# Design review: a minibinder against a Streptomyces methyltransferase type 12

Target sequence: MHTSSGTSLPAVPAALAPVLPSRYERPHSPAHPLRPPHRPELSGHLDLPAPGAGIRLRSDTLPGLETVSPGDEDSVWLHDALLGPHSADIVRYLGLARSTGGPVLDLGSGAGRLAVPFARHGYAVEAVDRDGPALERLENWARRIGPQVAELIVTHRTDLTELRLDGDYRLALLAGAMVSAVPPHARPRLLREIASHLGAGGALALDYTSHLLPGLIAEPQRTWAFQVPRFDGIDEWVVARQDFDLRTMSERITYYATRTGKLSTERIVLSTDKWIVDGEHLAAELHAAGLHIEGRRRHRIDERTESVLLVCRTDD

Starting binder sequence: MLSKKDLKEIISLLILMVDLDEVSNFEVRDEDGHILEIQVERKKDKNKVRVKVIDDDDGEINIEL

In silico complex, binder last:
Amino acid sequence: MHTSSGTSLPAVPAALAPVLPSRYERPHSPAHPLRPPHRPELSGHLDLPAPGAGIRLRSDTLPGLETVSPGDEDSVWLHDALLGPHSADIVRYLGLARSTGGPVLDLGSGAGRLAVPFARHGYAVEAVDRDGPALERLENWARRIGPQVAELIVTHRTDLTELRLDGDYRLALLAGAMVSAVPPHARPRLLREIASHLGAGGALALDYTSHLLPGLIAEPQRTWAFQVPRFDGIDEWVVARQDFDLRTMSERITYYATRTGKLSTERIVLSTDKWIVDGEHLAAELHAAGLHIEGRRRHRIDERTESVLLVCRTDD
Amino acid sequence: MLSKKDLKEIISLLILMVDLDEVSNFEVRDEDGHILEIQVERKKDKNKVRVKVIDDDDGEINIEL
């Protein structure tokens, strides 16, 4: 069983996996208090498997409480609020494309938070996601910007565990910790498929959350509070609960948020599941796929958690 | 430092995790690693909440929602 607390791993698109509020490039000091900051960038460091059906909360004793399922329009709102267009990782991934060029393969693209900005910078992008509605939102966004952007994007609806590529790419992205959304047994095949379709000098860039395992075992449940920005200039509070399951080596993160609408204030719940990544094991899988790690960046999030970005190249 | 308004918003989300007539204790971390200890007692009519900020020395705040 791959679930904690008896819950099945749900089939929610990887692009809906929110990232923890500690920014990828967030300050490295845990001393800042919980208060509304003047932050231009979005938080995002917790990587989760594709989210499944949301936790249905009982609202019979709290008036005004509402519960939504993943994939509903309300969960899309929360996802967009958590992974808006100003995520700090976008700048870093765009920087890589300046050295590699395109075409770019965006694996787990969601609604295009990377794919659309890449196309705006002139890169041809293939955006891959299993979530049809997310890909439709991506296509609509690109069309709203203009035909020059829309013509650079091709969407591909498939599960990463069944990915089959036809072309070659200069840069492949498993951003937003998408590697953690892939079951460990399916990861070697995915990495080999990617590697065999990177052209000469091509790169795979990915990020994942590295955990100190003894800390996860000692404190398998943690709760955070953070704010996400809205376009109307109001930051909304989110509470996130991490539940680690040692038996499956997976975590579930449940996000509780308030959505303030024109007519009402609502409570939103979204949960996501991710496999815990062992960095040494992942490095061995990359090597077995014919890739070597060329660059590594680490960003400490807390005493037991860091975000890791890897840039990998095909073997010469 | 968190405002009383911010604390009420955070607590209103924590209550979603607490069953009726139960008491739950939370350690809520911010993005900087500060820890809030929040005790929530969920009741049918109104909830009782006790807040203690854990990072160096802090007052206890009682909030009723």
């Amino acid at each position: 069983m791959h679930t904690s607390s008896g819950t099945s791993l749900p089939a929610v698109p990887a692009a809906l996996a929110p990232v923890l509020p500690s920014r990828y490039e967030r300050p490295h000091s845990p001393a800042h208090p919980l208060r509304p900051p003047h932050r231009p960038e979005l938080s995002g460091h917790l990587d989760l498997p594709a989210p499944g059906a949301g936790i249905r909360l009982r609202s019979d004793t709290l008036p005004g409480l509402e519960t939504v399922s993943p994939g509903d329009e309300d969960s899309v709102w929360l996802h967009d609020a958590l992974l808006g267009p100003h995520s700090a990782d976008i700048v870093r991934y765009l920087g890589l494309a300046r050295s590699t060029g395109g075409p770019v393969l965006d694996l787990g693209s969601g609604a295009g938070r990377l794919a659309v900005p890449f196309a705006r910078h002139g890169y041809a992008v293939e955006a891959v996601d299993r979530d049809g509605p997310a890909l439709e939102r991506l296509e609509n966004w690109a069309r709203r910007i203009g035909p020059q952007v829309a013509e650079l994007i091709v969407t591909h609806r498939t599960d990463l565990t069944e990915l089959r590529l036809d072309g070659d790419y200069r840069l492949a992205l498993l951003a937003g910790a998408m590697v953690s959304a892939v079951p460990p047994h399916a990861r070697p095949r995915l990495l080999r498929e990617i590697a065999s379709h990177l052209g000469a000098g091509g790169a795979l860039a990915l990020d994942y959350t590295s955990h100190l395992l003894p800390g996860l075992i000692a404190e398998p449940q943690r709760t955070w509070a953070f704010q996400v920005p809205r376009f109307d200039g109001i930051d909304e509070w989110v509470v996130a609960r991490q539940d680690f399951d040692l038996r499956t080596m997976s975590e579930r993160i449940t996000y509780y948020a308030t959505r303030t609408g024109k007519l009402s204030t609502e409570r939103i719940v979204l949960s996501t599941d991710k496999w815990i990544v062992d960095g040494e094991h992942l490095a061995a899988e990359l090597h077995a796929a014919g890739l070597h790690i060329e660059g590594r960046r680490r960003h400490r999030i807390d005493e037991r958690t860091e975000s890791v970005l890897l840039v990998c190249r095909t073997d010469d | 430092m968190l405002s009383k308004k911010d604390l009420k918003e955070i607590i209103s989300l924590l209550i979603l995790m607490v069953d009726l007539d139960e008491v739950s204790n939370f350690e809520v971390r911010d993005e900087d690693g500060h820890i809030l200890e929040i005790q929530v007692e969920r009741k049918k009519d109104k909830n009782k909440v006790r807040v203690k900020v854990i990072d160096d020395d802090d007052g206890e705040i009682n909030i009723e929602l």

All structures and binding effects described here were computed rather than measured.

Trial 1. Leu2Ile and Asp6Val changed the binder's N-terminal loop and helix. Both original residues packed against target Trp237, and Asp6 also hydrogen-bonded to it. Predicted affinity turned out far lower, and the starting design remained the parent. No reliable binding pose emerged. Valine cannot make the aspartate's hydrogen bond and is less suited to a helix, although either mutation could have been responsible.

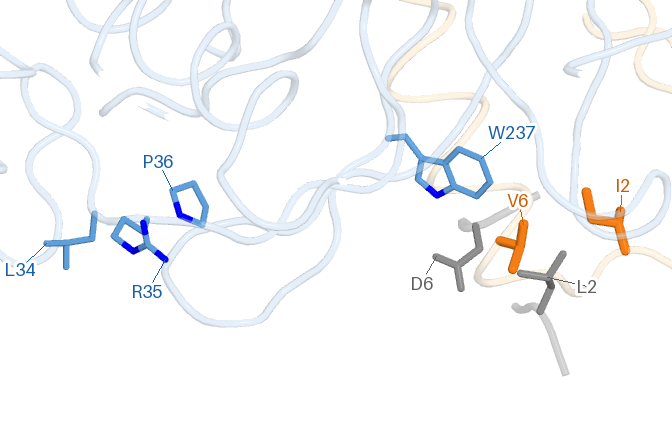
Leu2Ile and Asp6Val near target Trp237, with old side chains in gray, new ones in orange and target residues in blue. Throughout, dashed lines are the polar contacts of just the one model drawn; the text follows the consensus of the predictions, so the two can differ.

Trial 2. Glu27Thr and Arg29Tyr altered the binder's first strand. Glu27 lay near the like-charged target Glu219. Arg29 formed a salt bridge with Glu219, packed against target Arg222 and Trp224, and paired its backbone with target Thr223 and Ala225. Relative to the parent, the mutations raised predicted affinity, and both were carried forward. In a shifted pose, Tyr29 kept the packing and pairing and hydrogen-bonded to Glu219, while Thr27 grazed Thr223. Binder Glu31 gained a hydrogen bond to the backbone of target Gln227. Relief of charge repulsion, at Glu219 or Arg222, may explain the gain.

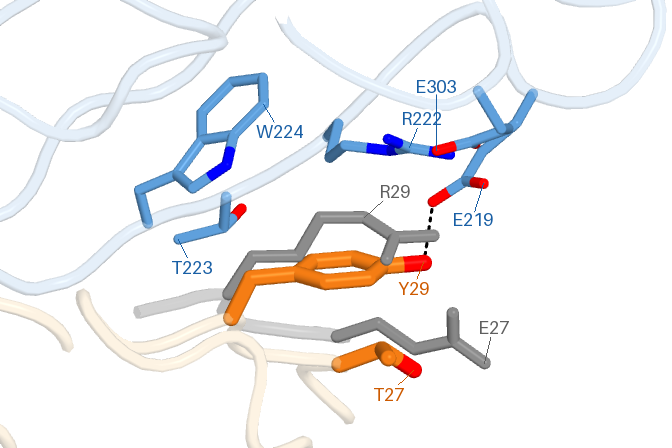
Glu27Thr and Arg29Tyr with target Glu219, Arg222, Thr223 and Trp224.

Trial 3. Val51Ala shortened a third-strand residue that had no lasting contact with the target. The modelled hold became tighter, and this variant became the parent. Ala51 made no lasting contact either, and binder Arg42 lost its packing against target Leu62, so the contacts did not explain the gain.

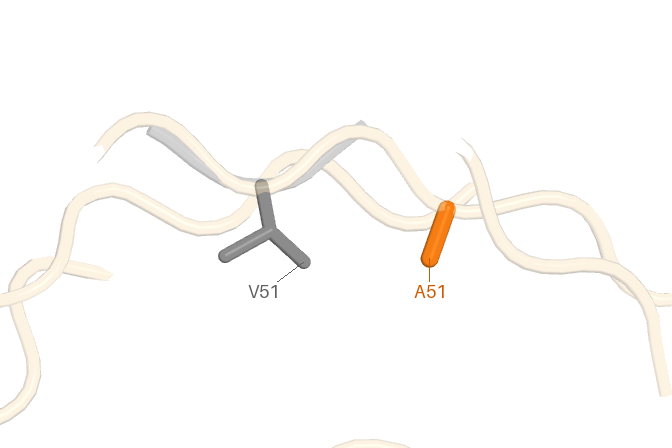
Val51Ala, with the earlier binder laid onto the variant's pose and no target residue close enough to draw.

Trial 4. Leu13Glu replaced a helix residue nestled against target Trp237, Val238, Val239, Tyr256 and Ala257. What followed was a large predicted impairment of binding, and the parent was kept. The variant had no dependable pose, probably because burying a carboxylate in this nonpolar patch strips away water without supplying a countercharge.

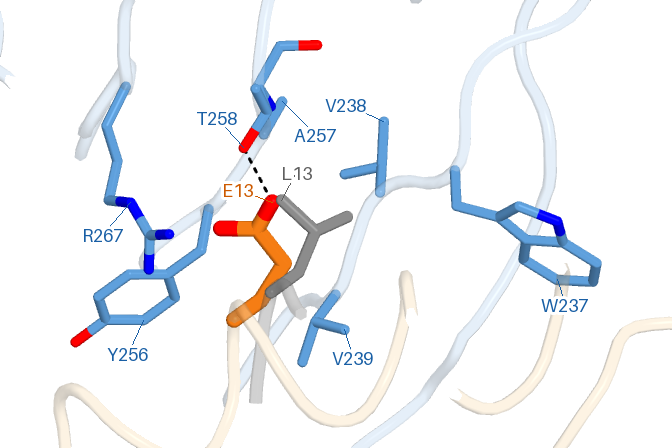
Leu13Glu with target Trp237, Val238, Val239, Tyr256 and Ala257.

Trial 5. Leu13Val and Ile15Val shortened two helix residues, the first seated in that same patch and the second just brushing target Leu62. The predicted interface became weaker, and neither mutation was kept. Val13 reached only target Val239 and Tyr256, while Val15 still brushed Leu62. The pose moved, bringing binder Leu14 onto Val239 and taking binder Met17 off target Arg241. An underfilled patch was the likely cause, though Leu13Val was not tested alone.

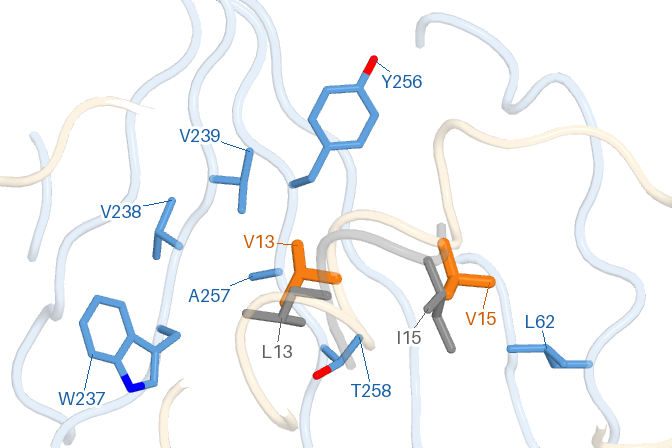
Leu13Val and Ile15Val with target Leu62, Trp237, Val239 and Tyr256.

Trial 6. Leu20Ser and Tyr29Asp changed a loop residue that grazed target Thr61 and the strand residue engaging target Glu219 and Arg222 through Ala225. They likely made a far looser binder and were discarded. Ser20 had no stable contact. In a rearranged pose, Asp29 gave up the strand pairing and formed a salt bridge with target Arg58, and binder Val28 and Glu31 also lost contacts. A short acidic side chain probably suited the original site poorly, being repelled by Glu219 and unable to cover Trp224.

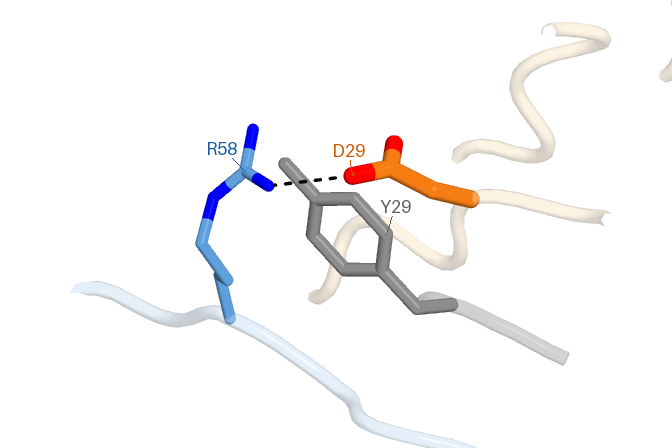
Tyr29Asp with target Arg58, the earlier binder laid onto the variant's pose.

Trial 7. Arg42Leu changed a second-strand residue that lightly touched target Thr61 and Leu62. Predicted affinity turned out far lower, so the parent stood. Leu42 made no lasting contact, and the binder slid so that its Thr27 paired with the backbone of target Thr223 and Ala225. Binder Tyr29 lost its hydrogen bond to target Glu219 and its packing against target Arg222. A long, positive side chain at position 42 may help set the pose, although its slight contacts did not account for so large a loss.

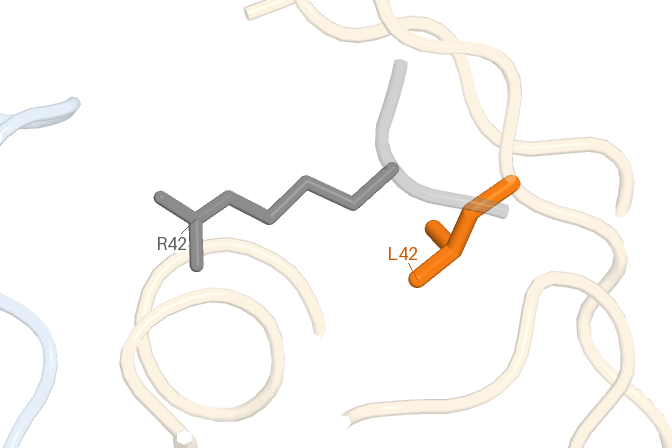
Arg42Leu, with the earlier binder laid onto the variant's pose and no target residue within drawing range.

Trial 8. Met17Gln and Phe26Met replaced a helix residue packed against target Arg241 and Tyr256 and a first-strand residue skimming target Thr223 and Arg241. Against the parent, they greatly lowered predicted affinity and were dropped. The pose shifted, Gln17 retained only Tyr256, Met26 made no stable contact, and binder Glu31 lost its bond to target Gln227. Either the more polar helix residue or the missing aromatic ring could have loosened the packing around Arg241.

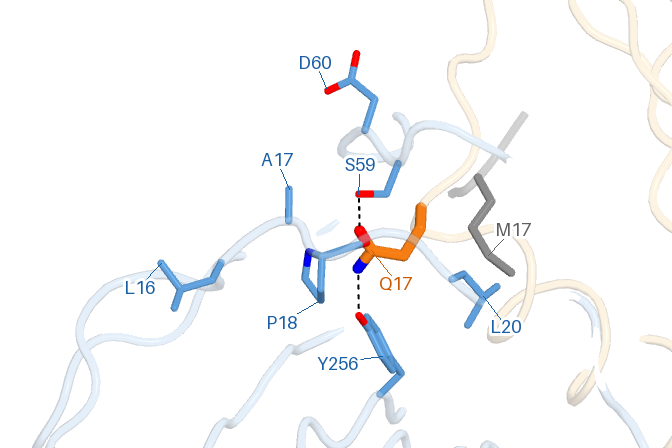
Met17Gln with target Tyr256, Ser59 and Asp60, the earlier binder laid onto the variant's pose.

Trial 9. Arg42Lys again changed the residue beside target Thr61 and Leu62. The modelled hold was about the same, and the parent was retained. Lys42 grazed Leu62, while binder Glu31 lost its contacts with target Phe226 and Gln227 at no evident cost. Lysine preserves the charge and much of the reach of arginine, which may be why it was tolerated where leucine was not.

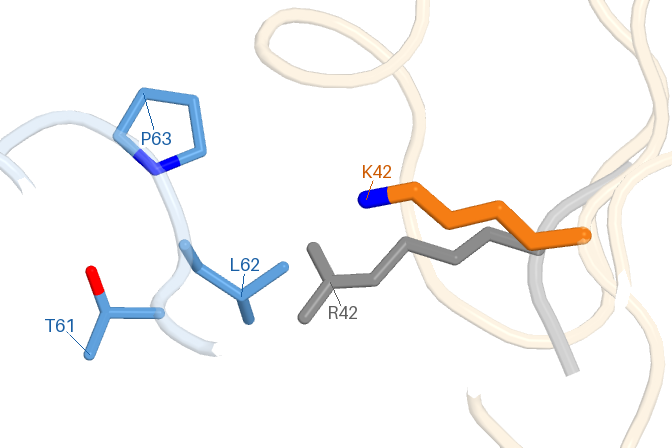
Arg42Lys with target Thr61, Leu62 and Pro63.

Trial 10. Ile10Met and Glu31Asp changed a helix residue packed against target Ala225 and Trp237 and a loop residue contacting target Phe226 and the Gln227 backbone. The predicted result was a severe impairment, and both were rejected. In a shifted pose, Met10 kept both partners, but the shorter Asp31 only grazed Ala225 and Phe226. Since Glu31's contacts had been dispensable in trial 9, a poorer fit of the flexible methionine may have contributed.

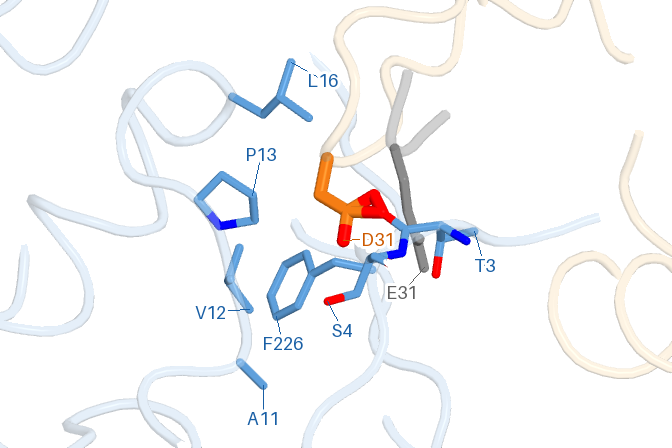
Glu31Asp with target Phe226, Ala11, Val12 and Pro13.

Trial 11. Leu13Tyr and Ile15Leu altered the helix residue in the target's Trp237–Val239 patch and the one brushing target Leu62. The interface was predicted to become much weaker, and the parent stayed. No credible pose was found. Tyrosine was probably too bulky for the space leucine filled, though Ile15Leu may also have mattered.

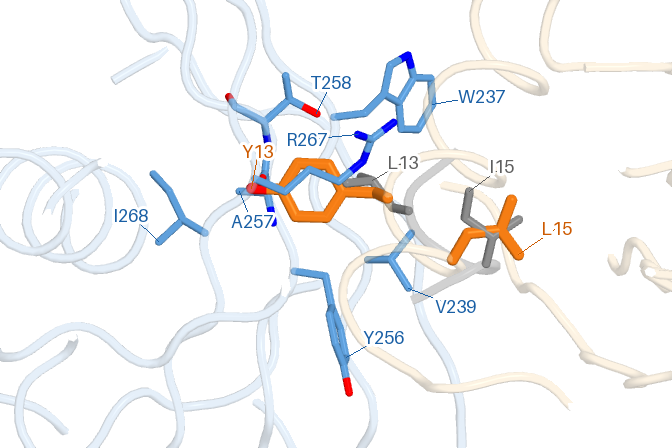
Leu13Tyr and Ile15Leu laid onto the parent's pose, with target Trp237, Val239, Tyr256 and Ala257.

Trial 12. Tyr29Pro and Glu31Lys replaced the residue paired with the target's Thr223–Ala225 strand and the one contacting target Phe226 and Gln227. They likely made a much looser binder and were not kept. The pose moved, leaving Pro29 only grazing Thr223 and Lys31 without a stable partner. Proline has no backbone NH to donate, which plausibly broke the strand pairing, but the charge reversal was not assessed separately.

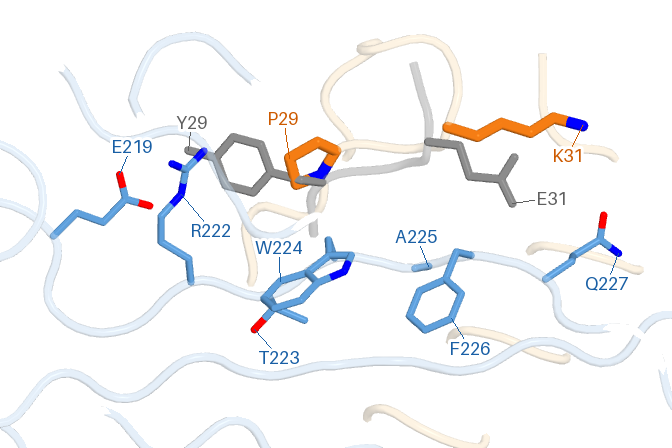
Tyr29Pro and Glu31Lys with target Glu219 and Arg222 through Gln227.

Trial 13. Asp30Leu changed a first-strand residue in marginal contact with target Trp224 and Ala225. Predicted affinity turned out higher, and the variant became the parent. Leu30 packed against Ala225, where a nonpolar side chain probably suited the methyl group better than a carboxylate. The pose adjusted, costing binder Val28 its contact with Trp224 and binder Glu31 its bond to target Gln227.

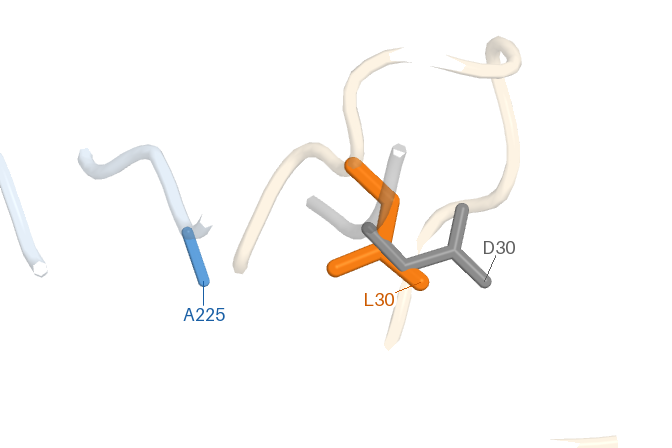
Asp30Leu with target Ala225.

Trial 14. Val49Ile enlarged a third-strand residue that just reached target Leu62. It kept predicted affinity near that of the parent and was not adopted. Ile49 touched Leu62 just as lightly, so the extra carbon apparently added no useful packing.

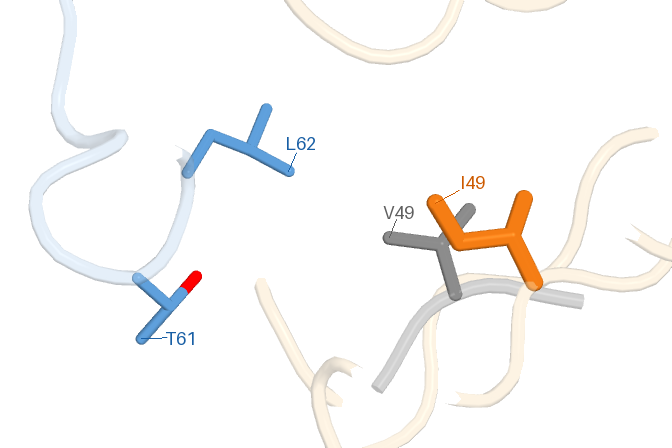
Val49Ile with target Thr61 and Leu62.

Trial 15. Arg50Leu replaced a third-strand residue with no stable target contact. The modelled hold was neither clearly tighter nor looser, and the parent remained. Leu50 also lay outside the interface, which probably explained the tolerance, although the pose shifted and binder Ile15 lost its packing against target Leu62.

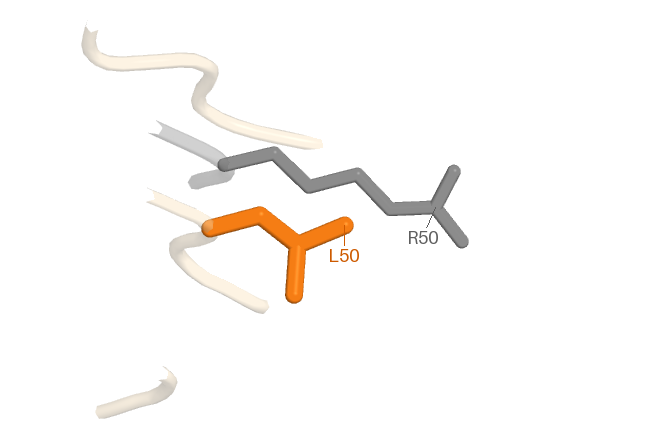
Arg50Leu, with no target residue near enough to draw.

Trial 16. Tyr29Arg restored the starting residue where tyrosine hydrogen-bonded to target Glu219 and Arg222 and packed against target Trp224. There was essentially no net effect on predicted binding, and Tyr29 was retained. Arg29 kept the packing and backbone pairing and regained its salt bridge to Glu219, perhaps offsetting repulsion from Arg222. This suggested that Glu27Thr supplied much of the gain in trial 2, though the background had since changed.

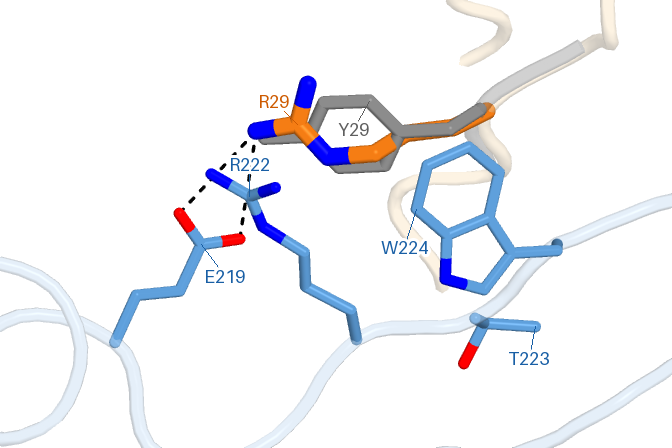
Tyr29Arg with target Glu219, Arg222, Thr223 and Trp224.

Trial 17. Leu13Tyr and Leu14Phe enlarged the helix residue in the target's nonpolar patch and its neighbour, which skimmed target Thr223 and Val239. The predicted interface became far weaker, and the parent was kept. Again no reliable pose emerged. Both tyrosine variants at position 13 fared alike, consistent with crowding there, although each carried a second mutation.

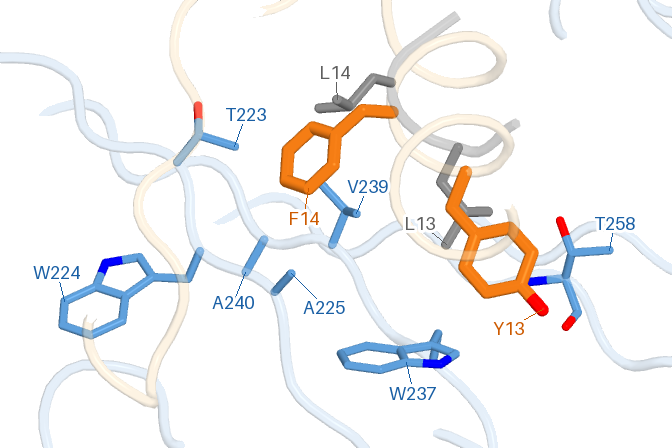
Leu13Tyr and Leu14Phe laid onto the parent's pose, with target Thr223, Trp237, Val239 and Thr258.

The best design came from trial 13 and carried Glu27Thr, Arg29Tyr, Asp30Leu and Val51Ala. It was predicted to bind far better than the starting design, with a confidently modelled interface.

Final binder sequence: MLSKKDLKEIISLLILMVDLDEVSNFTVYLEDGHILEIQVERKKDKNKVRAKVIDDDDGEINIEL

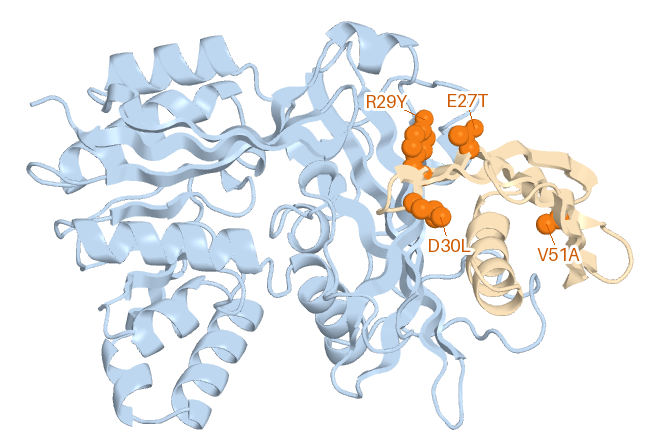
The final complex, with the target in pale blue, the binder in pale orange and side chains that differ from the start as orange spheres.

The predictions favored a binder that covers the target's nonpolar sheet surface with a helix and pairs a strand with target Thr223 and Ala225. On the helix, leucine suited position 13, against target Trp237, Val238, Val239, Tyr256 and Ala257; variants with charged, smaller or aromatic residues there all fared worse. Binder Leu2, Asp6 and Ile10 around target Trp237, and Met17 against target Arg241 and Tyr256, appeared worth preserving, though they were changed only in double mutants.

On the binder's strand, position 29 favored a free backbone NH and a long side chain, tyrosine or arginine, able to cover target Trp224 and bond to target Glu219. Leucine at position 30 and neutral threonine at position 27 were preferred to the original acids. Position 42 favored arginine or lysine and position 51 alanine, for reasons the contacts left unclear. The predictions argued against burying charge or adding bulk at position 13, placing proline or aspartate at position 29, and putting leucine at position 42.